# Mutating a minibinder against the ferric uptake regulator

The ferric uptake regulator (Fur) from Eubacteriales offers this binder a mostly helical surface, where aromatic and small aliphatic side chains lie among arginines, with a short piece of strand at one edge. A 75-residue minibinder covers it with a sheet and a helix. All the structures and outcomes here come from computation, and none has been measured.

Target: MTVKELNQLLKEKGYKFTSQRQYVFEVVTENQGKHLNSQEIFELVRNRFPEIGVATVYRTLSLLEAMGLIYGVDFEDGFRRYDIVKDDEEHRHHHLICLECGAIKEVEEDLLGTIEENIMKKNKFKVINHRVKFYGYCEKCLAKIEHDQ

Starting binder: QLDADAVSGEYRVDVPLPEEPIERDDEDDYVYLVQNERGRGFLLVVPRENIDGNRARGPADVYRVDREILRRLLQ

Backbone model:
Amino acid sequence: MTVKELNQLLKEKGYKFTSQRQYVFEVVTENQGKHLNSQEIFELVRNRFPEIGVATVYRTLSLLEAMGLIYGVDFEDGFRRYDIVKDDEEHRHHHLICLECGAIKEVEEDLLGTIEENIMKKNKFKVINHRVKFYGYCEKCLAKIEHDQ
Amino acid sequence: QLDADAVSGEYRVDVPLPEEPIERDDEDDYVYLVQNERGRGFLLVVPRENIDGNRARGPADVYRVDREILRRLLQ
């Protein structure tokens, strides 16, 4: 996504475009795969724009996530980490999160379709959205843990 | 008051505020760094109309933060 496309999308949603919001998006884009939390992102954005307010960074991350441009994952330390939404132009990903190295693997939506149908039938509840996170160890880290102890 | 497991977002709050905000944004919202009863840190963004003396009452944006790290970054 380009800066021009970001600007146009923000205007369509009723938000003013600012260079501050551009810097936040750029920092997340440039650090894809690193799973940075909000405070790490704030530090990096501040290097480019020292006068940026802390609230601006946090609000912008919430906005970008609500727009589907980035996604957030809550870690056990209680801090949300962010990365760029890639590859899936339709909708949501489900995530496998390695507790050791932080690696994130995406899995297919079909695994939850039947669960949603059962929820609707048994609880008379219309499911319109969900987020599913699985925490564990990737193959590489699991092998390491088993060999070390 | 403030839920330790809260996702970032807008919540109706009724919490005491520190004497001074850490910043004011362009829209006159006051930004506070607070703790809950369990010592967990939060960033509170409170519209002026929702500040009642030394308390925030009403809608506010709430973000979970590491209070010590954020204080260092703001120095």

A script picks the mutations, always in the binder. Each design is built on the running best and compared with it, beginning with the starting sequence.

## Design 1: E23Q, L43P, L70F

The binder's Glu23 lies against the target's Gly53 and Val54 and hydrogen-bonds to the backbone of Val54 and Ala55. Leu43 touches target Val54 and Tyr58, and Leu70 touches target Phe42 and Val54.

The calculation strongly disfavors this design and finds no reliable pose. Proline, lacking a backbone NH, may disrupt the strand, though all three mutations disturb the surroundings of target Val54.

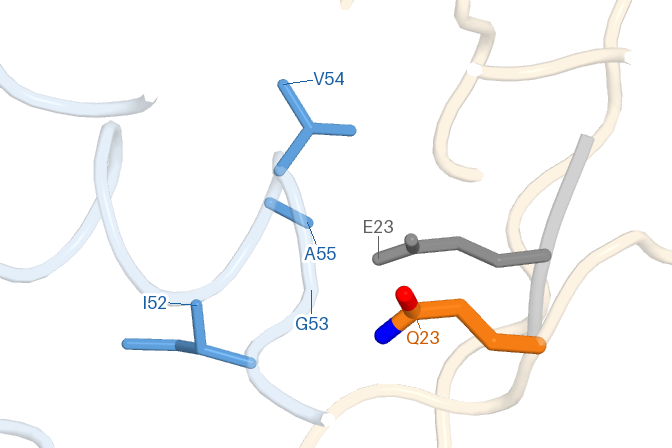
E23Q near target Ile52, Gly53, Val54 and Ala55, with the old side chain gray, the new one orange and target residues blue. In every panel, a dashed line is a polar contact in that particular model; only those that persist from model to model count as bonds in the text.

## Design 2: E23R, L43R, V45A

Glu23 and Leu43, both neighbors of target Val54, become arginines, while Val45, which rests against target Arg59, shrinks.

Predicted binding is greatly reduced, and the placement is uncertain. Arginine probably suits neither the hydrophobic patch nor the positive charge nearby.

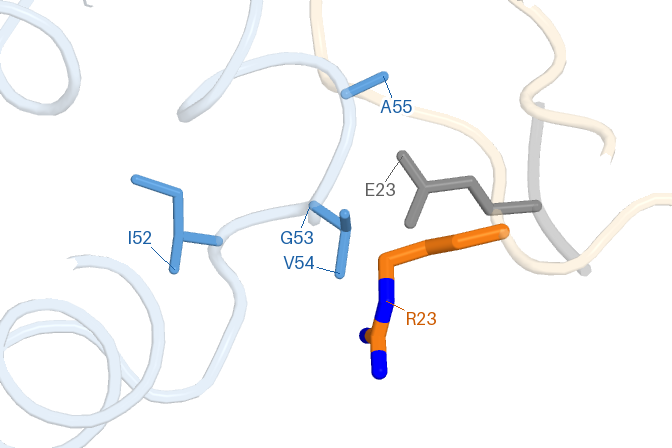
E23R with target Ile52, Gly53, Val54 and Ala55.

## Design 3: E23T, V31A, V65I, L73E

Besides Glu23, this changes Val31, beside target Ala55, and Val65, against target Tyr58. Leu73 touches the target's Phe42 and Glu43 and makes a backbone hydrogen bond with Arg46.

The set is predicted to weaken binding. Ile65 keeps its contact and Glu73 forms a salt bridge with target Arg46, but Thr23 and Ala31 only graze Ala55. The pose shifts, separating binder Leu70 from Val54 and Leu74 from Phe42. The new charge pair apparently cannot repay these losses.

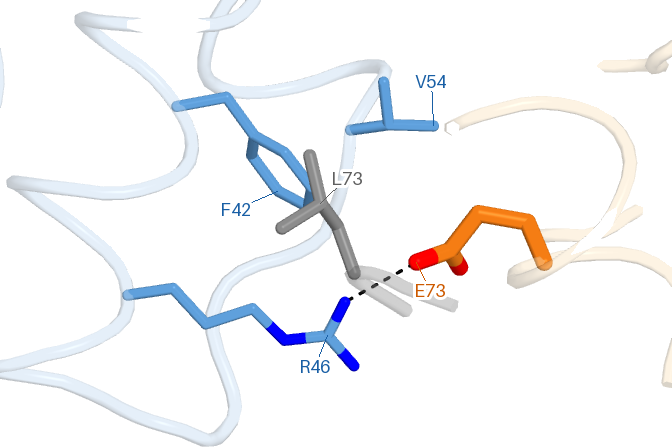
L73E with target Phe42, Arg46 and Val54, the old binder laid onto the new pose.

## Design 4: V7A, Y63W, I69A, L73A

The binder's Val7 and Ile69 only brush target Asp74 and Gln39, respectively. Tyr63 lies against target Tyr58, and Leu73 spans target Phe42 and Glu43.

This design is predicted to bind more tightly and becomes the running best. Trp63 touches target Tyr58 and Arg59 and hydrogen-bonds to Ser62. Ala69 settles against Gln39, Ala73 keeps Phe42, and Ala7 has no steady partner. Binder Asp66 loses a backbone hydrogen bond to Gln39. The broader ring and trimmed helix may fit better, but their contributions cannot be separated.

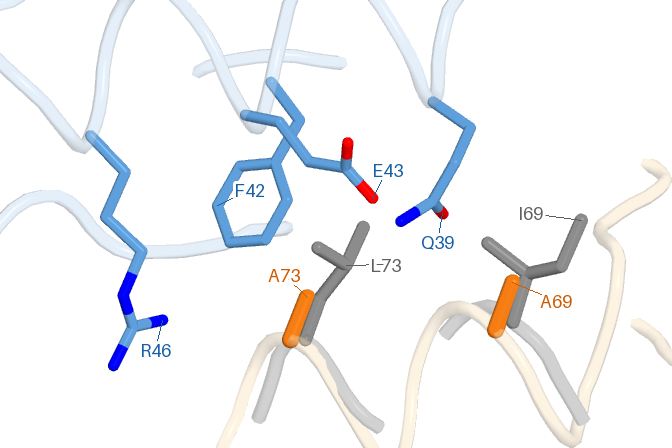
L73A and I69A with target Gln39, Phe42, Glu43 and Arg46.

## Design 5: E23Y, D26E, R64H

Glu23 sits at target Gly53 through Ala55, Asp26 has no steady partner, and Arg64 leans on target Phe79.

Binding is predicted to be much weaker. Yet Tyr23 preserves the contacts and hydrogen bonds, Glu26 skims target Gln20 and Thr56, and His64 keeps Phe79 while hydrogen-bonding to the Gly78 backbone. Binder Ala69 leaves Gln39, but the contacts hardly explain so large a drop.

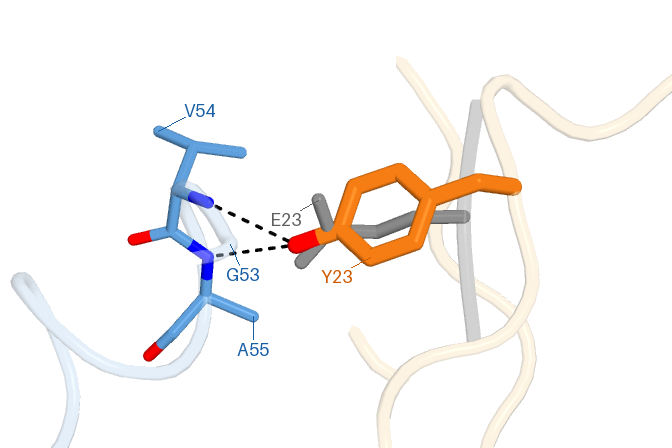
E23Y with target Gly53, Val54 and Ala55.

## Design 6: I22F, D66Q, L70W

Ile22 grazes target Val54, Asp66 touches target Phe79, and Leu70 nestles among target Gln39, Phe42 and Val54.

These mutations are predicted to be highly damaging, leaving no dependable pose. Two added aromatic rings could overcrowd the space around target Val54.

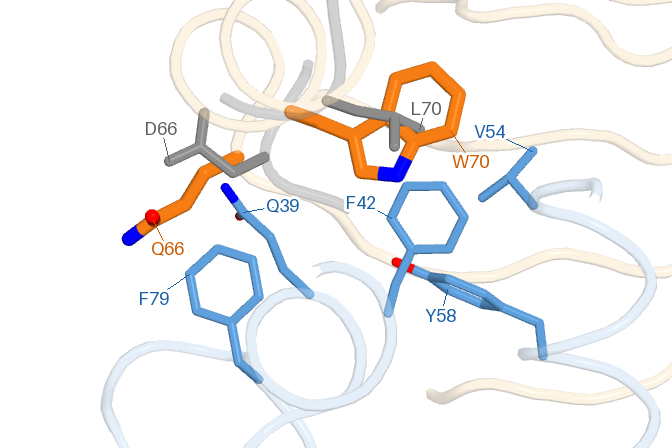
L70W and D66Q with target Gln39, Phe42, Val54, Tyr58 and Phe79.

## Design 7: D25Y, R64Q, L74V

Asp25 forms a salt bridge with target Arg59, Arg64 contacts target Phe79, and Leu74 contacts target Phe42.

Predicted binding is essentially unchanged, so the running best stays. Tyr25 lies across target Ala55, Thr56 and Arg59, perhaps making up for the lost charge with surface contact. Gln64 moves to target Gly78 and Val74 retains Phe42, while binder Ala69 loses Gln39.

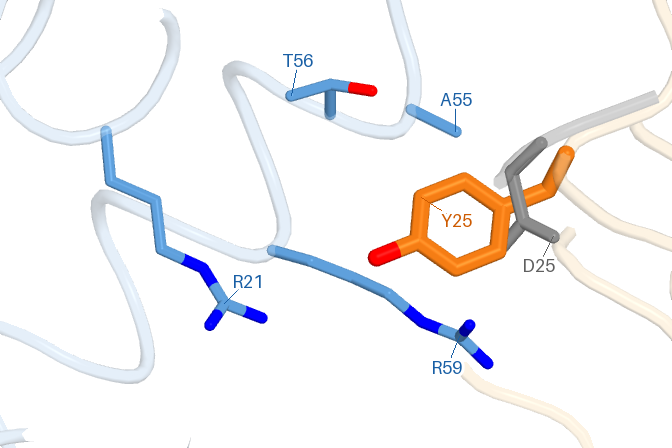
D25Y with target Arg21, Ala55, Thr56 and Arg59.

## Design 8: W63Q, V65D, L74Y

Trp63 and Val65 both cover target Tyr58, with the tryptophan also reaching Arg59 and Ser62. Leu74 meets target Phe42.

The design is heavily disfavored by the calculation, with no trustworthy placement. Glutamine and aspartate would take nonpolar cover away from target Tyr58, a plausible cause.

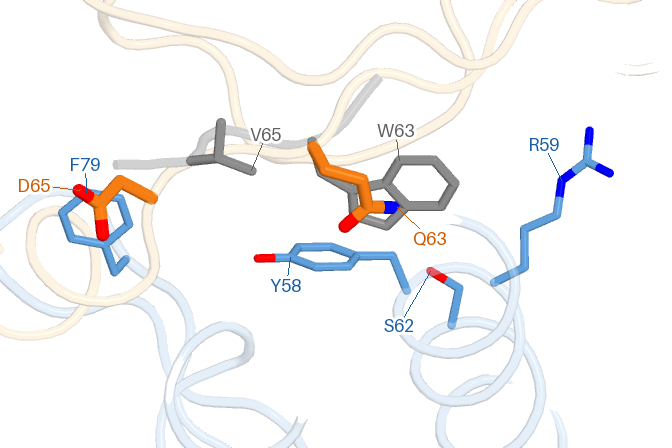
W63Q and V65D with target Tyr58, Arg59, Ser62 and Phe79, the variant laid onto the earlier design's pose.

## Design 9: D28G, W63D, R64P, A69E

Asp28 has no steady target contact. Trp63 sits over target Tyr58 and Arg59, Arg64 over Phe79, and Ala69 against Gln39.

Predicted binding falls sharply, and the pose is unresolved. Aspartate cannot supply the tryptophan's broad face, and an adjacent proline may distort the strand.

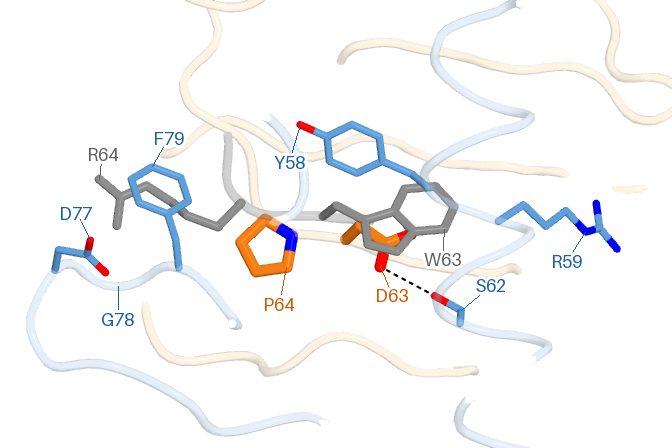
W63D and R64P with target Tyr58, Arg59, Ser62, Asp77, Gly78 and Phe79.

## Design 10: S8D, R40Q, R67P

The binder's Ser8 is in a loop, Arg40 in a strand and Arg67 at the start of the helix. None steadily touches the target.

The combination is predicted to be advantageous and becomes the running best. Asp8 just reaches target Arg80, while Gln40 and Pro67 stay clear. Contacts explain little here. A more negative binder may complement the target's arginines, and proline often suits a helix's first turn.

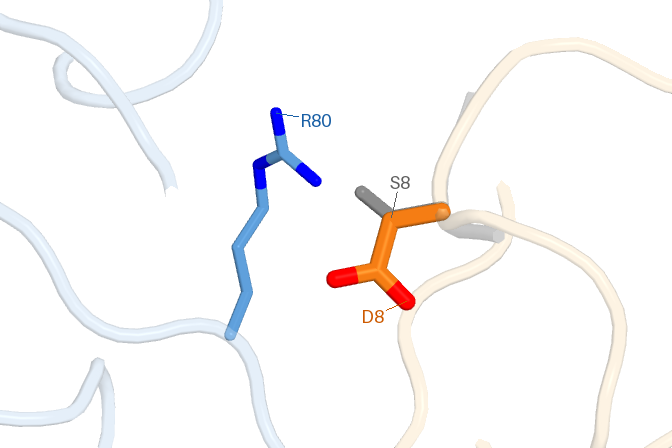
S8D with target Arg80.

## Design 11: L43Y, R64L, A73Q, L74E

Leu43 bridges target Val54 and Tyr58, and Arg64 meets target Phe79. Ala73 and Leu74 both touch target Phe42, with Ala73 also making a backbone hydrogen bond to Arg46.

This design is predicted to bind far more weakly, and its position is unsettled. Tyrosine may be too bulky at 43, and polar replacements probably cover target Phe42 poorly.

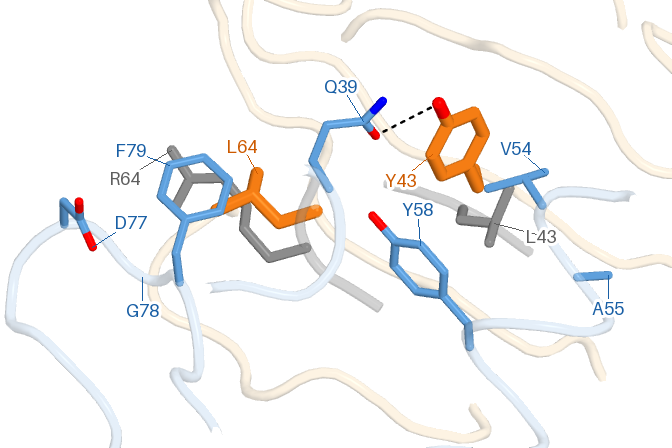
L43Y and R64L with target Gln39, Val54, Ala55, Tyr58, Asp77, Gly78 and Phe79.

## Design 12: I22K, D26E, D61N

Ile22 lightly touches target Val54, Asp26 skims target Arg21 and Thr56, and Asp61 forms a salt bridge with target Arg59.

Predicted binding is reduced. Glu26 gains a salt bridge to target Arg21 and binder Leu74 reaches Val54, but Lys22 has no steady partner and Asn61 only brushes Arg59. Pairing with Arg21 may be a poor exchange for pairing with the more central Arg59.

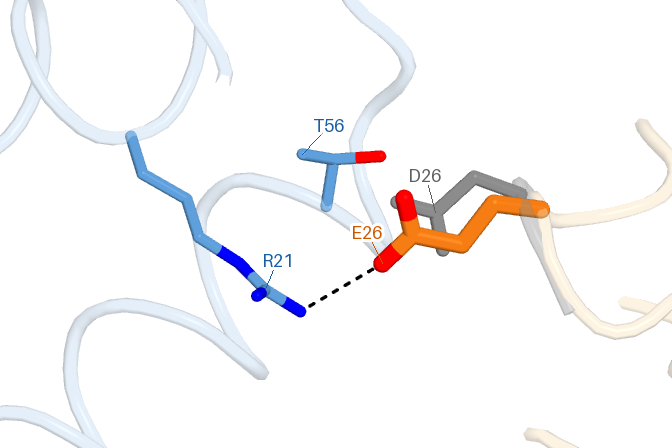
D26E with target Arg21 and Thr56.

## Design 13: L43V, V45T, W63M, A69E

Leu43, Val45 and Trp63 together cover target Val54, Tyr58 and Arg59, while Ala69 adjoins target Gln39.

The mutations are predicted to weaken binding severely, and no convincing pose emerges. Smaller or more polar side chains likely leave gaps over the target helix, though the charge at 69 could also contribute.

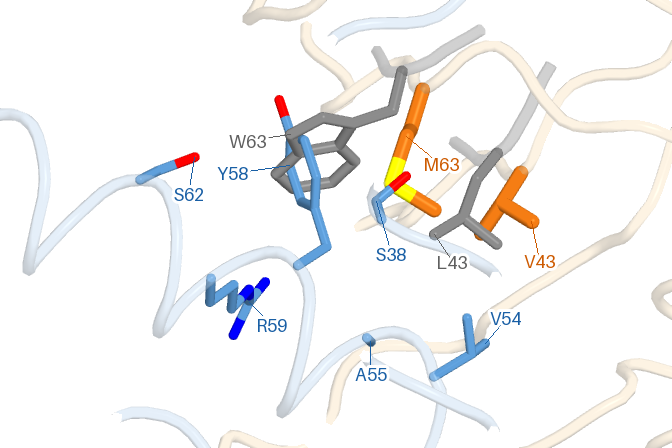
W63M and L43V with target Ser38, Val54, Ala55, Tyr58, Arg59 and Ser62.

## Design 14: D29N, V45I, V65I, A73L

Asp29 pairs with target Arg59, which Val45 also touches. Val65 meets target Tyr58, and Ala73 sits by target Phe42 and Arg46.

The calculation disfavors the set. Ile45, Ile65 and Leu73 add contacts with target Ala55, Gln39 and Glu43, respectively. However, Asn29 only grazes Arg59, binder Asp25 and Trp63 lose that arginine, and Val31 leaves Ala55. Extra bulk seems not to compensate for the loosened grip on Arg59.

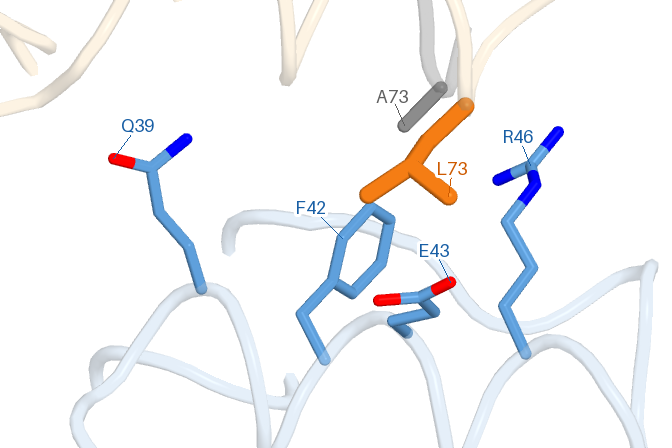
A73L with target Gln39, Phe42, Glu43 and Arg46.

## Design 15: E23V, D29Y, V45D

Glu23 hydrogen-bonds to the target backbone at Val54 and Ala55. Asp29 and Val45 engage target Arg59 through charge and packing, respectively.

Predicted binding is much reduced, without a credible pose. Aspartate at 45 may put charge where a nonpolar surface fits better, just as two neighboring acids disappear.

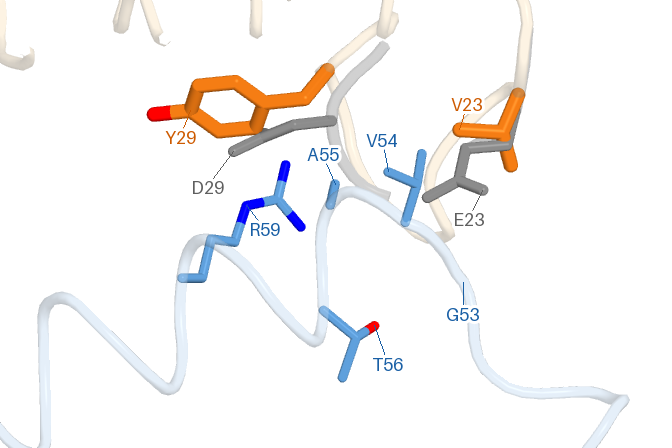
E23V and D29Y with target Gly53, Val54, Ala55, Thr56 and Arg59.

## Design 16: A7I, D8H, L70M

Ala7 has no steady partner, Asp8 just reaches target Arg80, and Leu70 rests on target Phe42 and Val54.

The design is predicted to bind much more weakly, even though contacts multiply. Ile7 brushes target Asp74, His8 touches Arg80 and hydrogen-bonds to the Gly78 backbone, and Met70 adds Tyr58. These gains leave the result unexplained, although lost negative charge or methionine's flexibility might matter.

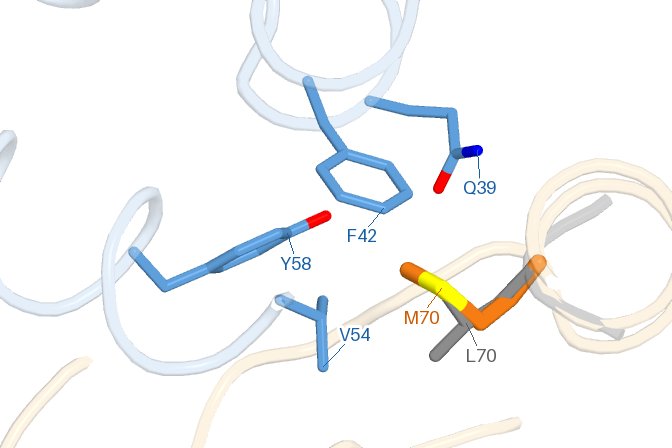
L70M with target Gln39, Phe42, Val54 and Tyr58.

## Design 17: D8E, D29F, L43V, A73R

Asp8 lies near target Arg80, and Asp29 pairs with target Arg59. Leu43 spans target Val54 and Tyr58, while Ala73 adjoins Phe42 and Arg46.

This set is predicted to be damaging. Glu8 contacts target Arg80 and Phe29 touches Arg59, but Val43 and binder Leu70 both lose Val54. Arg73 hydrogen-bonds to target Asn47 while bringing positive charge close to Arg46. Repulsion and thinner packing are both plausible costs.

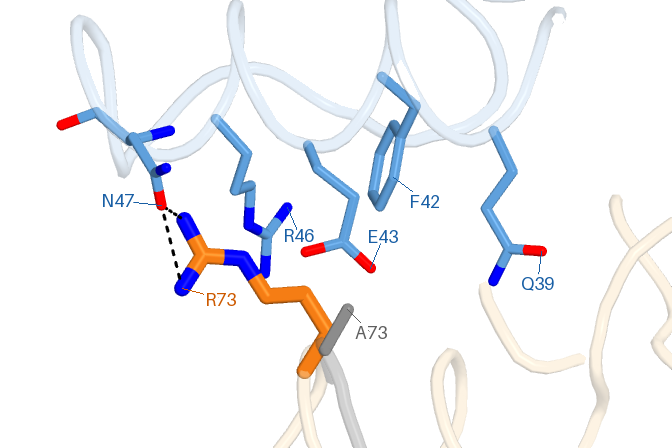
A73R with target Gln39, Phe42, Glu43, Arg46 and Asn47.

## Design 18: Y11R, D28G, Y30P

The binder's Tyr11, Asp28 and Tyr30 all lie in strands, without steady target contacts.

Predicted binding is improved, making this the running best. The new residues also stay off the target, and binder Glu27 and Asp29 lose salt bridges to target Arg59. The contacts do not account for the gain, which may come from a change in the binder's own shape.

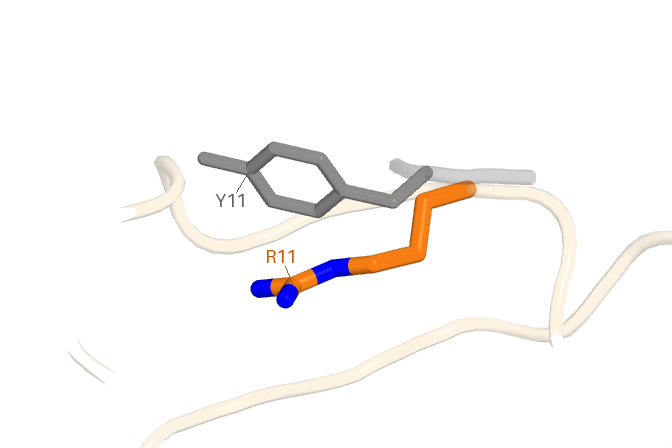
Y11R, with no target residue close enough to be drawn.

## Design 19: D3F, R11Y, W63Y, A73L

Asp3 and Arg11 have no steady target contacts. Trp63 engages target Tyr58, Arg59 and Ser62, and Ala73 makes a backbone hydrogen bond with target Arg46.

The design is predicted to bind more weakly. Phe3 and Tyr11 stay off the target. Tyr63 keeps Tyr58 and Arg59 but lacks the hydrogen bond to Ser62. Leu73 adds target Phe42 and Glu43, while binder Ala69 loses Gln39. This fits a preference for Trp63 and Ala73 without isolating either.

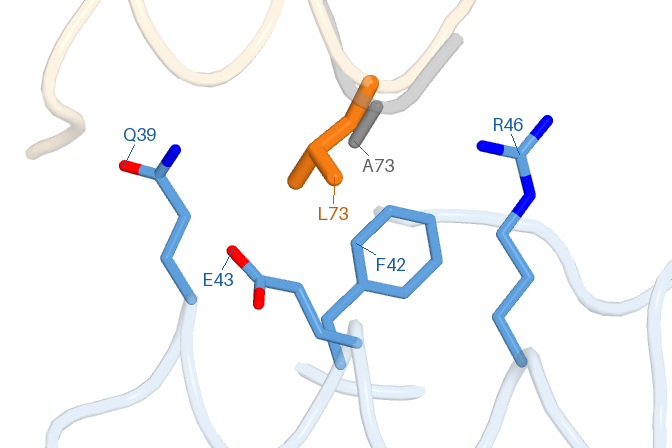
A73L with target Gln39, Phe42, Glu43 and Arg46.

## What this target wants from a binder

Design 18 is the overall best, with a confidently modeled interface and predicted binding far better than the start. It carries V7A, Y63W, I69A and L73A from design 4, S8D, R40Q and R67P from design 10, and its own Y11R, D28G and Y30P.

Final binder: QLDADAADGERRVDVPLPEEPIERDDEGDPVYLVQNERGQGFLLVVPRENIDGNRARGPADVWRVDPEALRRALQ

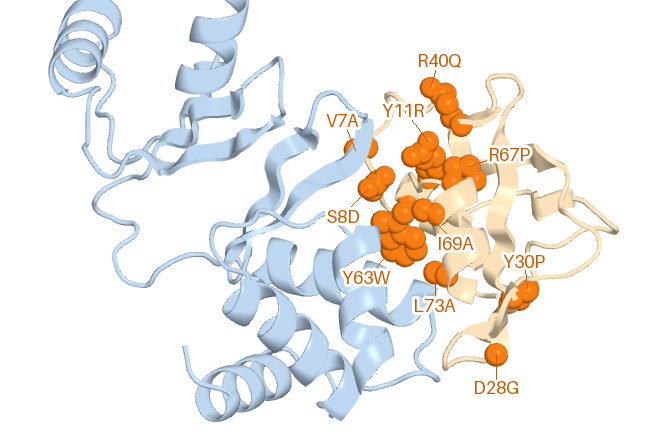
The whole final complex, with the target pale blue, the binder pale orange and side chains that differ from the start as orange spheres.

Because mutations came in groups, preferences at single positions are inferences. The predictions favor nonpolar cover for the target's Phe42, Val54, Ala55 and Tyr58, supplied by the binder's Val31, Leu43, Val65, Leu70 and Leu74. Every design that replaces Leu43 or Leu70 fares worse, whereas valine at 74 appears tolerated.

At binder position 63 they favor tryptophan, which covers target Tyr58 and Arg59 and hydrogen-bonds to Ser62. They also favor keeping Glu23 by the target backbone at Val54 and Ala55, and small residues at 69 and 73, facing target Gln39 and Arg46. The binder's Arg64 and Asp66 cover target Phe79 at the edge.

Target Arg59 is best served in these models by binder Val45 alongside the acids Asp25 and Asp61. Not every salt bridge is needed: the one from Asp29 is gone, and tyrosine at 25 is tolerated in one combination.

The predictions argue against charge or added bulk in the hydrophobic center, proline at binder positions 43 and 64, and positive charge facing target Arg46. Extra contacts alone do not ensure better predicted binding, and some gains come from residues that hardly meet the target.